Substitutions in a minibinder against a Lysobacter DUF4265 protein

How does a small protein hold on to a surface where oily and aromatic side chains lie among acidic ones? Burying the former is favorable, but covering a carboxylate or hydroxyl strips away its water, a cost that a polar partner must repay. This is the problem posed by a site on a DUF4265 domain-containing protein from Lysobacter.

Target sequence, possibly a single domain of the protein: MSSTPDHVKIYFKLDQDEEGYPPVDWESLWAVPANGNEYVLDNTPFYALGVSSGDTVSAASINDRMVFSAVTKLGGHSTIRVIAFEESIVPEIRESLTKLGCTSELSNISTFFSIDIPPRAEYDDVINLLKLHATSGQIDYEESAIQH

Starting minibinder, 88 residues: RRRYDDDDDDRPRRRRRGDDDDEEEVEFMYKFLARRLRKYAKKYGGPLFRIAVQLLSMLRNSDLSLEDRKEVLRELQEVFRKLRAALQ

Backbone model:
Amino acid sequence: MSSTPDHVKIYFKLDQDEEGYPPVDWESLWAVPANGNEYVLDNTPFYALGVSSGDTVSAASINDRMVFSAVTKLGGHSTIRVIAFEESIVPEIRESLTKLGCTSELSNISTFFSIDIPPRAEYDDVINLLKLHATSGQIDYEESAIQH
Amino acid sequence: RRRYDDDDDDRPRRRRRGDDDDEEEVEFMYKFLARRLRKYAKKYGGPLFRIAVQLLSMLRNSDLSLEDRKEVLRELQEVFRKLRAALQ
């Protein structure tokens, strides 16, 4: 009997601005069921604000989707989004982030990715790395959830 | 990046394709940078900021070809580099 991961998708409604950012009005994240209506997030968001991988959230079924209600327990991960002006710098930055103990997820936009900064990573080291690339004009970044 | 191998298809995923992908990336870059410029405007309103606004307006309001829009983005990259240097 093979085991199947028991992940479910949790859907987050996004508030799009006047220019149409984010470019979608829903984002789903994979999560692992915990107790009752609670789930532990197992993805790093590209757009959802105020949540990170490792957070426990409550959700309810609405029209056959599990829809986010609230964060019930912080997991201690911080989340940052990065936009690069050149695709070619992206692998270098992601490798540097891995050496700092982070993971990252690529989006369908070749120059846009998100960073998962786990509790034991040094947040200031991540920020210093990103500032070096930003000061050189190679990227901009946005802190979306800070739990450090 | 993928936590489960069968289905993350409603999350944006990177794919390499032709000009339609480039159009999407140019439009995304515009939307992202327009947001970021508004945040910088709270701290910085000099000539570089005004140039950035003009370049963003060209991208939003333009009949420019994809290649001309990419050229505008390259000019915008240099302006953002100077803006960030001025903030440091």

All structures here are predicted, and every effect on binding is judged from a model's assessment of the interface, with nothing measured.

The binder begins with a long, highly charged loop and continues into three helices. Helix 1 lies across target Tyr21, Ile83 and Phe112, while helix 3 meets the target from Ala134 to Asp140. Each step modifies the current lead, initially the starting design, and is carried forward only if it comes out ahead in the prediction.

Step 1. Binder Arg38, in helix 1, forms a salt bridge with target Asp17. What does Arg38Tyr do?

Result: The substitution is predicted to be neutral. Tyrosine finds no lasting partner, and binder Tyr30 stops packing against target Glu19. The salt bridge appears dispensable, perhaps because water competes well for these charges.

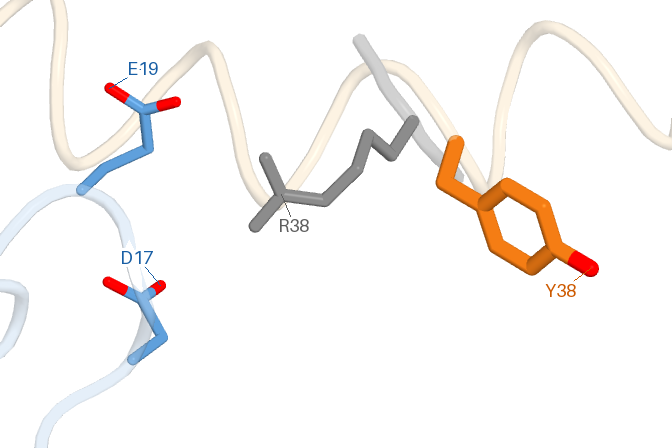
Arg38Tyr near target Asp17 and Glu19, with the old side chain in gray, the new one in orange and target residues in blue. Dashes in these pictures mark polar contacts in a single prediction; only those that persist from model to model count as bonds in the text.

Step 2. In helix 3, binder Arg81 rests against target Ser136 and Gly137. How does Arg81Gln fare?

Result: Computed binding is essentially unchanged. Glutamine keeps the Gly137 contact and hydrogen-bonds to the backbone of target Thr135. With no acidic partner involved, an uncharged polar side chain seems to serve equally well.

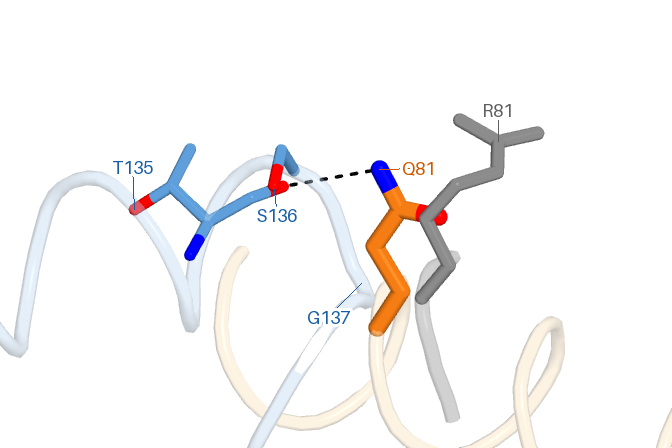
Arg81Gln with target Thr135, Ser136 and Gly137.

Step 3. Binder Phe32, in helix 1, packs against target Tyr21, Ile83 and Phe112. A turn later, Arg36 pairs with target Asp140 and hydrogen-bonds to the Tyr141 backbone. What follows from Phe32Leu + Arg36Asn?

Result: The pair comes out about level in the prediction. Leucine retains target Tyr21 and Ile83 but misses Phe112, and asparagine only grazes Asp140. The contacts do not explain why these losses are tolerated.

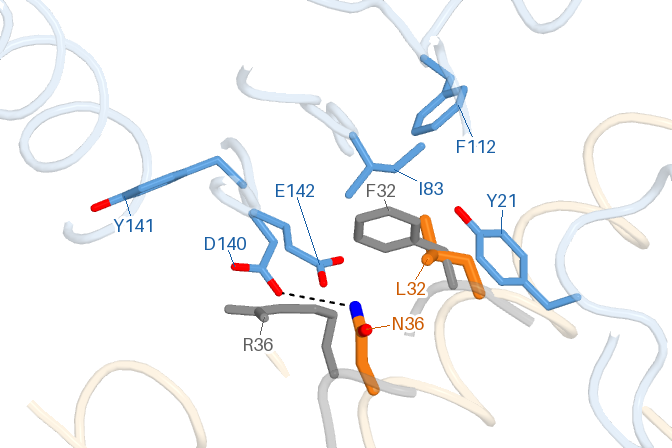
Phe32Leu + Arg36Asn with target Tyr21, Ile83, Phe112 and Asp140.

Step 4. Near the start of the long loop, binder Arg3 lies against target Trp30. What is the effect of Arg3Tyr?

Result: The predicted effect is negligible. Tyrosine makes no stable contact, and the binder shifts, losing the hydrogen bond from its Glu24 to target Asn108. The Trp30 contact at this position probably contributes little.

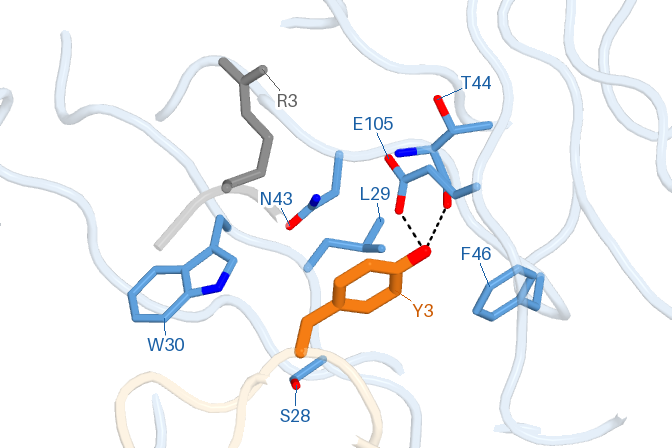
Arg3Tyr near target Trp30 and Phe46, with the old binder superimposed on the new pose.

Step 5. Binder Phe28, in helix 1, sits among target Tyr21, Pro23, Tyr47, Ile83, Ile109 and Phe112. Binder Asn61, in a loop, has no regular partner. What does Phe28His + Asn61Asp do?

Result: The pair is predicted to be beneficial and becomes the current lead. Histidine keeps much of the packing and adds hydrogen bonds to target Tyr21 and Tyr47, while Asp61 stays out of the interface. Binder Phe32 also gains contact with target Arg81 and Asp140, though binder Tyr30 lets go of Glu19. A ring that can satisfy tyrosine hydroxyls is a plausible reason for the gain, but neither substitution is tested alone.

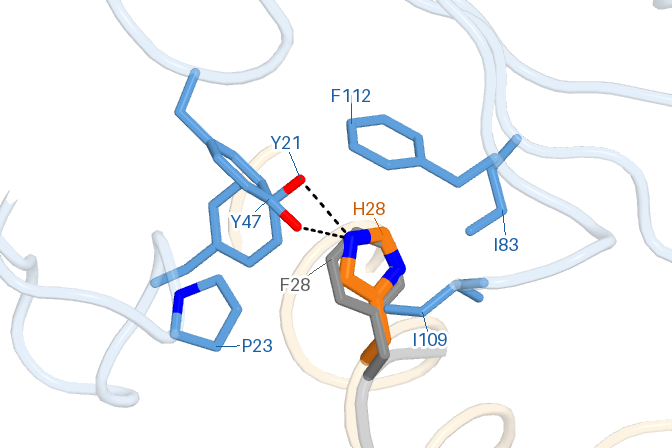
Phe28His among target Tyr21, Pro23, Tyr47, Ile109 and Phe112.

Step 6. Binder Arg16, in the long loop, has no consistent contact. Gln77, in helix 3, packs against target Phe85 and hydrogen-bonds to the Gly137 backbone. How does Arg16Lys + Gln77Val compare?

Result: Computed binding holds steady. Lys16 is also unengaged, and valine keeps the Phe85 packing without the hydrogen bond. Binder Tyr40 loses its bond to target Asp140 as well, suggesting that neither polar link is essential.

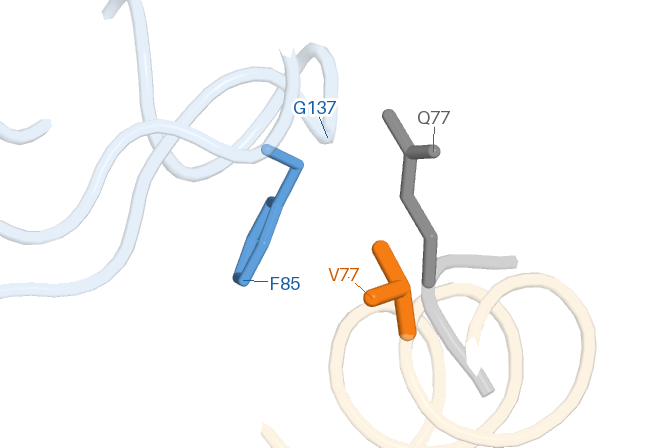
Gln77Val with target Phe85 and Gly137.

Step 7. Binder Ala85, late in helix 3, makes no lasting contact with the target. What happens with Ala85Val?

Result: Computed binding goes up, and this design is the new lead. Valine packs against target Thr135, and binder Tyr30 regains its hydrogen bond to target Glu19. The branched side chain probably fills space beside the threonine that alanine's methyl group cannot reach.

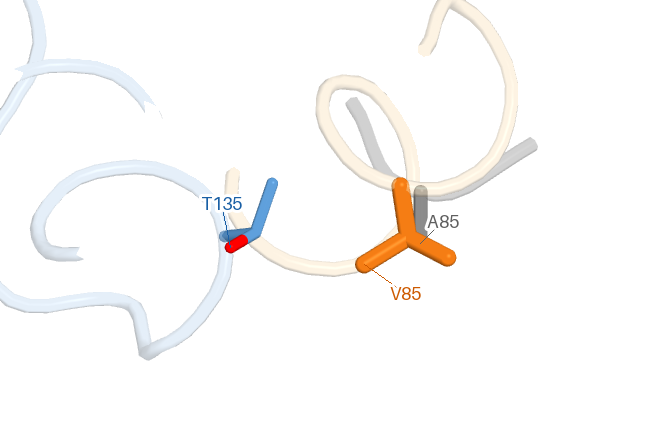
Ala85Val beside target Thr135.

Step 8. In the long loop, binder Asp10 hydrogen-bonds to target Ser28. What does Asp10Tyr do?

Result: The prediction shows no real difference. The hydrogen bond disappears and the ring finds nothing to settle on, which suggests that the bond is worth little.

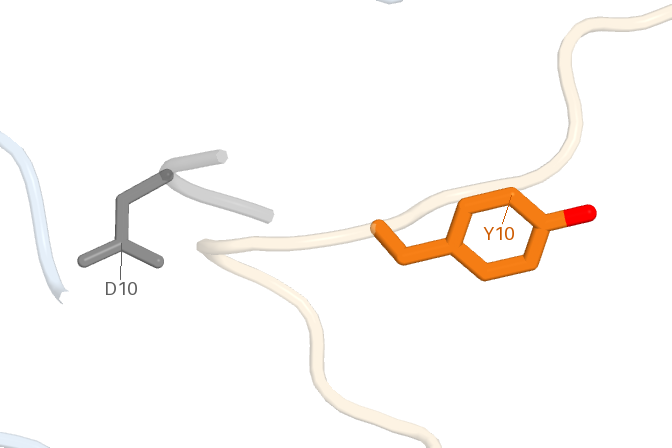
Asp10Tyr, with the old binder superimposed on the new pose and no target residue near enough to draw.

Step 9. The current lead still has Asp10 and its bond to target Ser28. How does Asp10Thr fare?

Result: This is predicted to be neutral. Threonine has a hydroxyl to offer but forms no persistent contact, so the aspartate's charge and hydrogen bond again appear unnecessary.

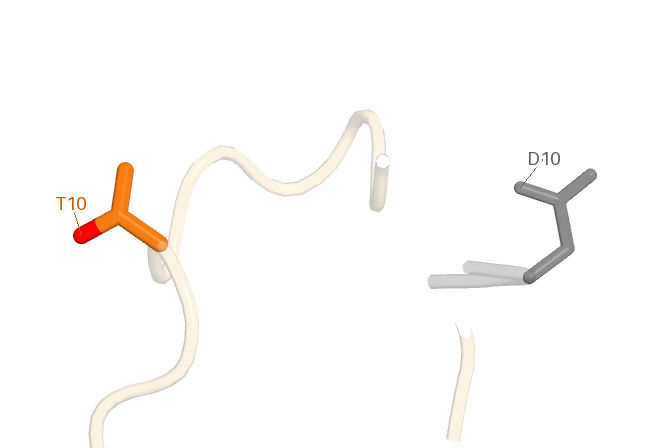
Asp10Thr, with the old binder overlaid on the new pose and no target residue within drawing range.

Step 10. Asp10Ala replaces that same partner of target Ser28 with a methyl side chain. What is its effect?

Result: Computed binding stays about the same. Alanine packs against target Phe46, its backbone hydrogen-bonds to that of target Asn108, and binder Pro12 meets target Leu106. The loop seems able to trade one weak arrangement for another.

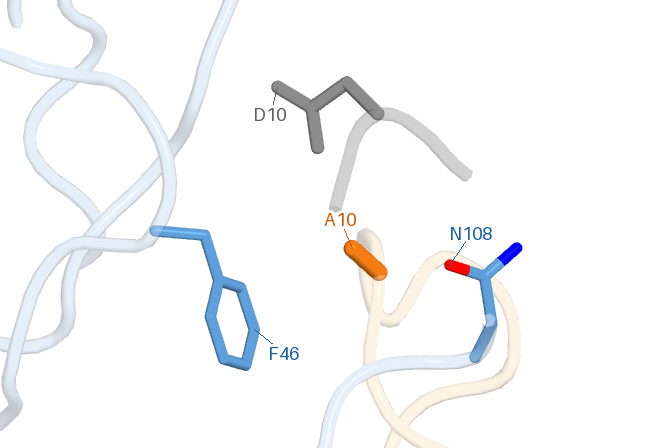
Asp10Ala with target Phe46 and Asn108, the old binder superimposed on the new pose.

Step 11. Binder Arg14, in the long loop, has no steady partner in the current lead. Phe32 now touches target Tyr21, Arg81, Ile83, Phe112, Asp140 and Tyr141. What comes of Arg14Phe + Phe32Met?

Result: The pair is predicted to be strongly deleterious. Phe14 only brushes target Asn108, methionine keeps just Tyr21 and Ile83, and binder His28 loses its bond to target Tyr47. Losing the broad ring may matter, yet leucine keeps the same partners in step 3 without a penalty. The lead has changed since then, and Arg14Phe may share the blame, so the cause remains uncertain.

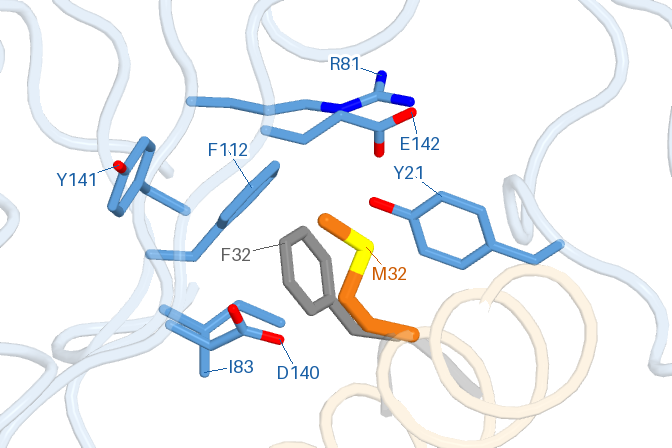
Phe32Met with target Tyr21, Arg81, Ile83, Phe112, Asp140 and Tyr141.

Step 12. Binder Lys31, in helix 1, lies along target Glu19, Gly20 and Tyr21. What does Lys31Asn do?

Result: Computed binding goes down sharply. Asparagine touches only Tyr21, and a new salt bridge between binder Arg35 and target Asp17 does not compensate. Lysine's long chain probably matters for covering this acidic loop, where its charge is also well suited. Asparagine is short, uncharged and less favorable in a helix.

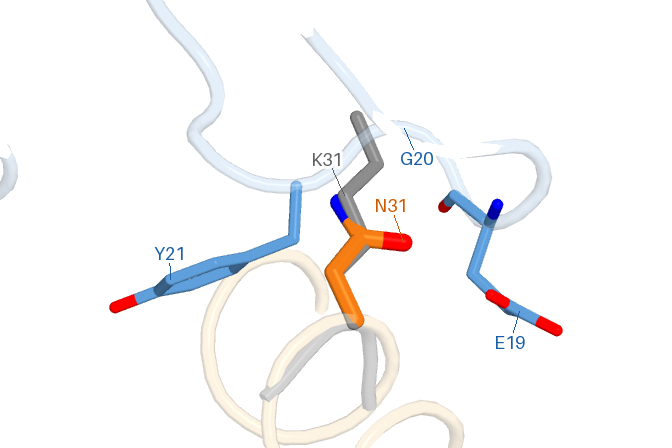
Lys31Asn beside target Glu19, Gly20 and Tyr21.

Step 13. One turn along, binder Arg35 packs against target Tyr21 and forms a salt bridge with Glu142, although target Arg81 is close by. How does Arg35Asp compare?

Result: It comes out far behind in the prediction. Aspartate still touches Tyr21 but puts a negative charge near target Asp17 and Glu142, and binder His28 loses its hold on Tyr21. Repulsion in place of a salt bridge is the likely cause, and the disturbance seems to spread along the helix.

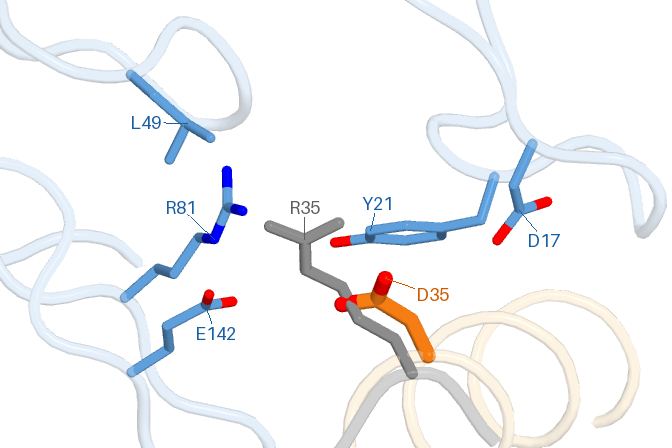
Arg35Asp with target Asp17, Tyr21, Arg81 and Glu142.

Step 14. In the current lead, binder Arg11 in the long loop only skims target Phe46. What is the effect of Arg11Ser?

Result: The substitution is predicted to be neutral. Serine makes slight contact with target Ser28, and binder Glu25 gains a hydrogen bond to target Thr111. The arginine apparently has little to lose.

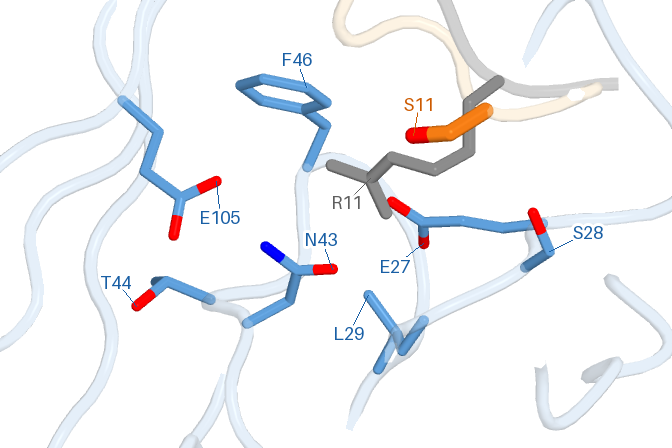
Arg11Ser near target Glu27, Ser28, Phe46 and Glu105.

Step 15. Binder Arg13, in the long loop, has no regular contact. Arg36, in helix 1, now forms salt bridges with target Asp140 and Glu142 and hydrogen-bonds to the Tyr141 backbone. What does Arg13Asn + Arg36Tyr do?

Result: The predicted effect is strongly negative. Asn13 hardly reaches target Leu106, and Tyr36 hardly reaches Asp140. The binder shifts, and its Tyr30 and Lys31 both lose target Glu19. Since Arg36Asn is tolerated in step 3, lost charge alone is an incomplete explanation. The bulky ring may fit poorly, but its effect cannot be separated from that of Arg13Asn.

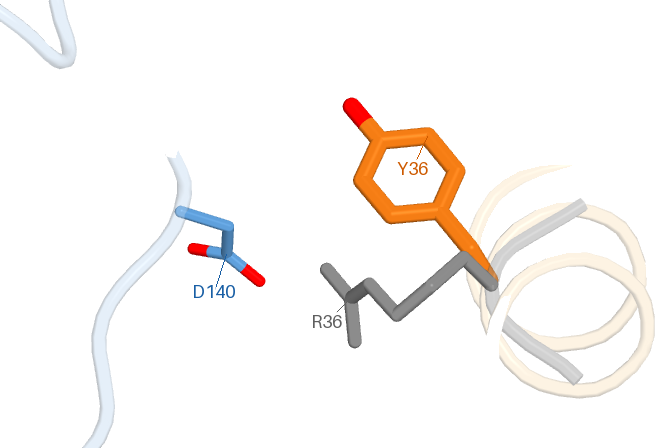
Arg36Tyr near target Asp140, with the old binder superimposed on the new pose.

Step 16. Binder Lys31 packs along target Glu19, Gly20 and Tyr21, and binder Val85 against target Thr135. How does Lys31Arg + Val85Ala fare?

Result: This design comes out behind in the prediction. Arginine keeps Tyr21 and hydrogen-bonds to the Glu19 backbone but loses the packing on Glu19 and Gly20, while alanine gives up Thr135. Undoing step 7 could account for the decline, so arginine's own effect is unclear.

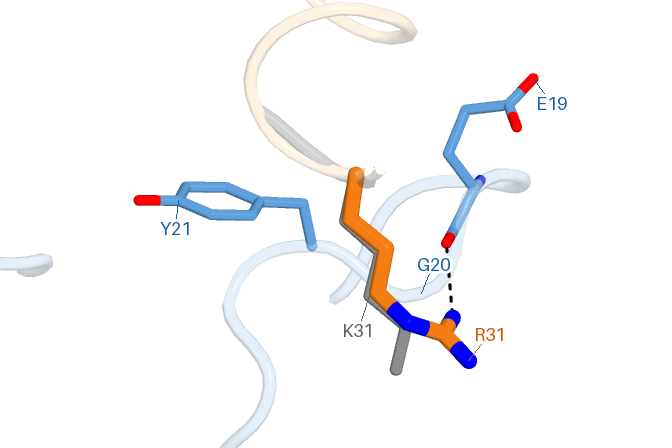
Lys31Arg beside target Glu19, Gly20 and Tyr21.

Step 17. Arg11Asp reverses the charge of the binder residue that lightly touches target Phe46. What follows?

Result: Computed binding scarcely moves. Aspartate has no stable partner, while elsewhere binder Arg35 picks up a salt bridge to target Asp17. In contrast to step 13, the reversal probably costs nothing because this side chain is barely part of the interface.

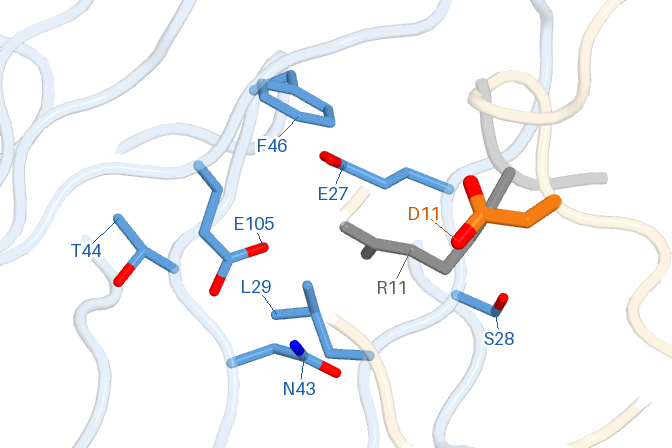
Arg11Asp near target Glu27, Phe46 and Glu105.

Step 18. Binder Tyr30, in helix 1, hydrogen-bonds to target Glu19. What does Tyr30Arg do?

Result: The predicted effect is positive, and the design becomes the current lead. Arginine forms a salt bridge with the same glutamate. Its guanidinium group can both donate hydrogen bonds and complement the charge, which likely suits this acidic loop better than a neutral hydroxyl.

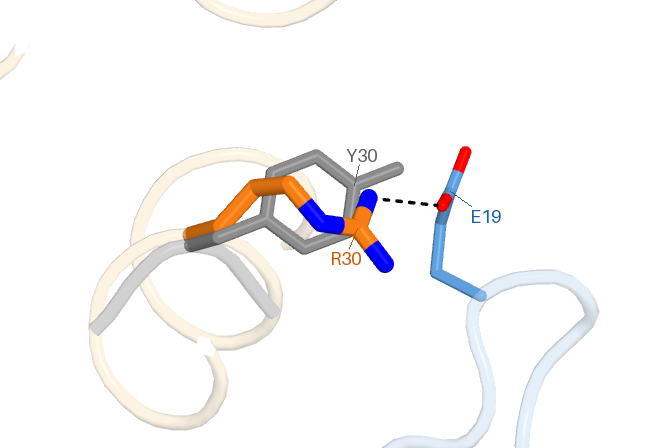
Tyr30Arg with target Glu19.

Step 19. Neither binder Asp10 nor Arg16 has a lasting target contact in the current lead. How does Asp10Pro + Arg16Lys compare?

Result: The pair is predicted to be neutral and is not kept. Proline packs against target Phe46, and lysine remains free. As with alanine at position 10, reaching Phe46 seems to add little.

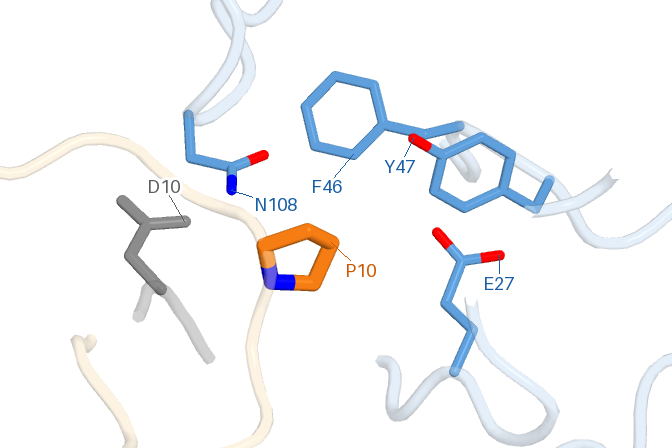
Asp10Pro near target Glu27, Phe46, Tyr47 and Asn108.

The best design overall is the lead from step 18, carrying Phe28His + Tyr30Arg + Asn61Asp + Ala85Val. It comes out far ahead of the starting design in the prediction, and its interface is modelled with confidence.

Its sequence: RRRYDDDDDDRPRRRRRGDDDDEEEVEHMRKFLARRLRKYAKKYGGPLFRIAVQLLSMLRDSDLSLEDRKEVLRELQEVFRKLRVALQ

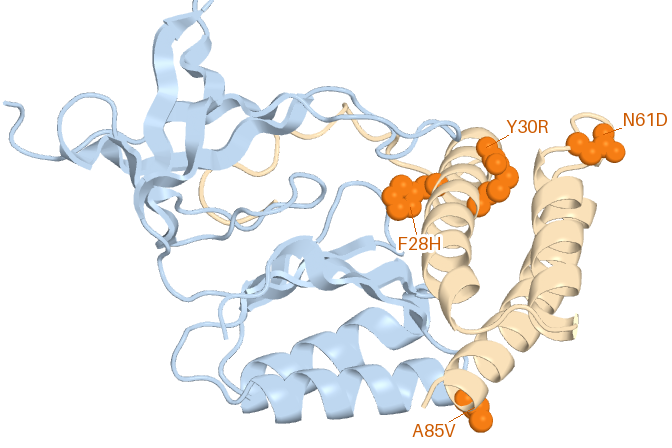
The whole final complex, with the target in pale blue, the binder in pale orange and side chains that differ from the start as orange spheres.

What, then, does this target want? The predictions favor an interface carried by helix 1, with nonpolar packing in the middle and positive charge around it. At binder position 28 they favor histidine, introduced together with Asp61, which packs among the target's hydrophobic side chains while hydrogen-bonding to Tyr21 and Tyr47. Phenylalanine at 32 covers the neighboring surface most broadly, although leucine is tolerated in an earlier design. Binder Met29 and Leu33, never varied, extend the packing to target Phe85.

Facing the target's acidic residues, the predictions favor long, basic side chains: arginine at 30 for Glu19, lysine at 31 along Glu19 to Tyr21, and arginine at 35 for Glu142. Arginine at 36 also pairs with Glu142, though the evidence that it is needed is mixed. On helix 3, they favor valine over alanine at 85, against target Thr135.

The clearest things to avoid are a short, uncharged side chain such as asparagine at 31 and a negative charge at 35. Methionine at 32 and tyrosine at 36 are suspect, but each appears only alongside another substitution. Binder positions 3, 10, 11, 16, 38, 77 and 81 accept the replacements tried with little change in predicted binding.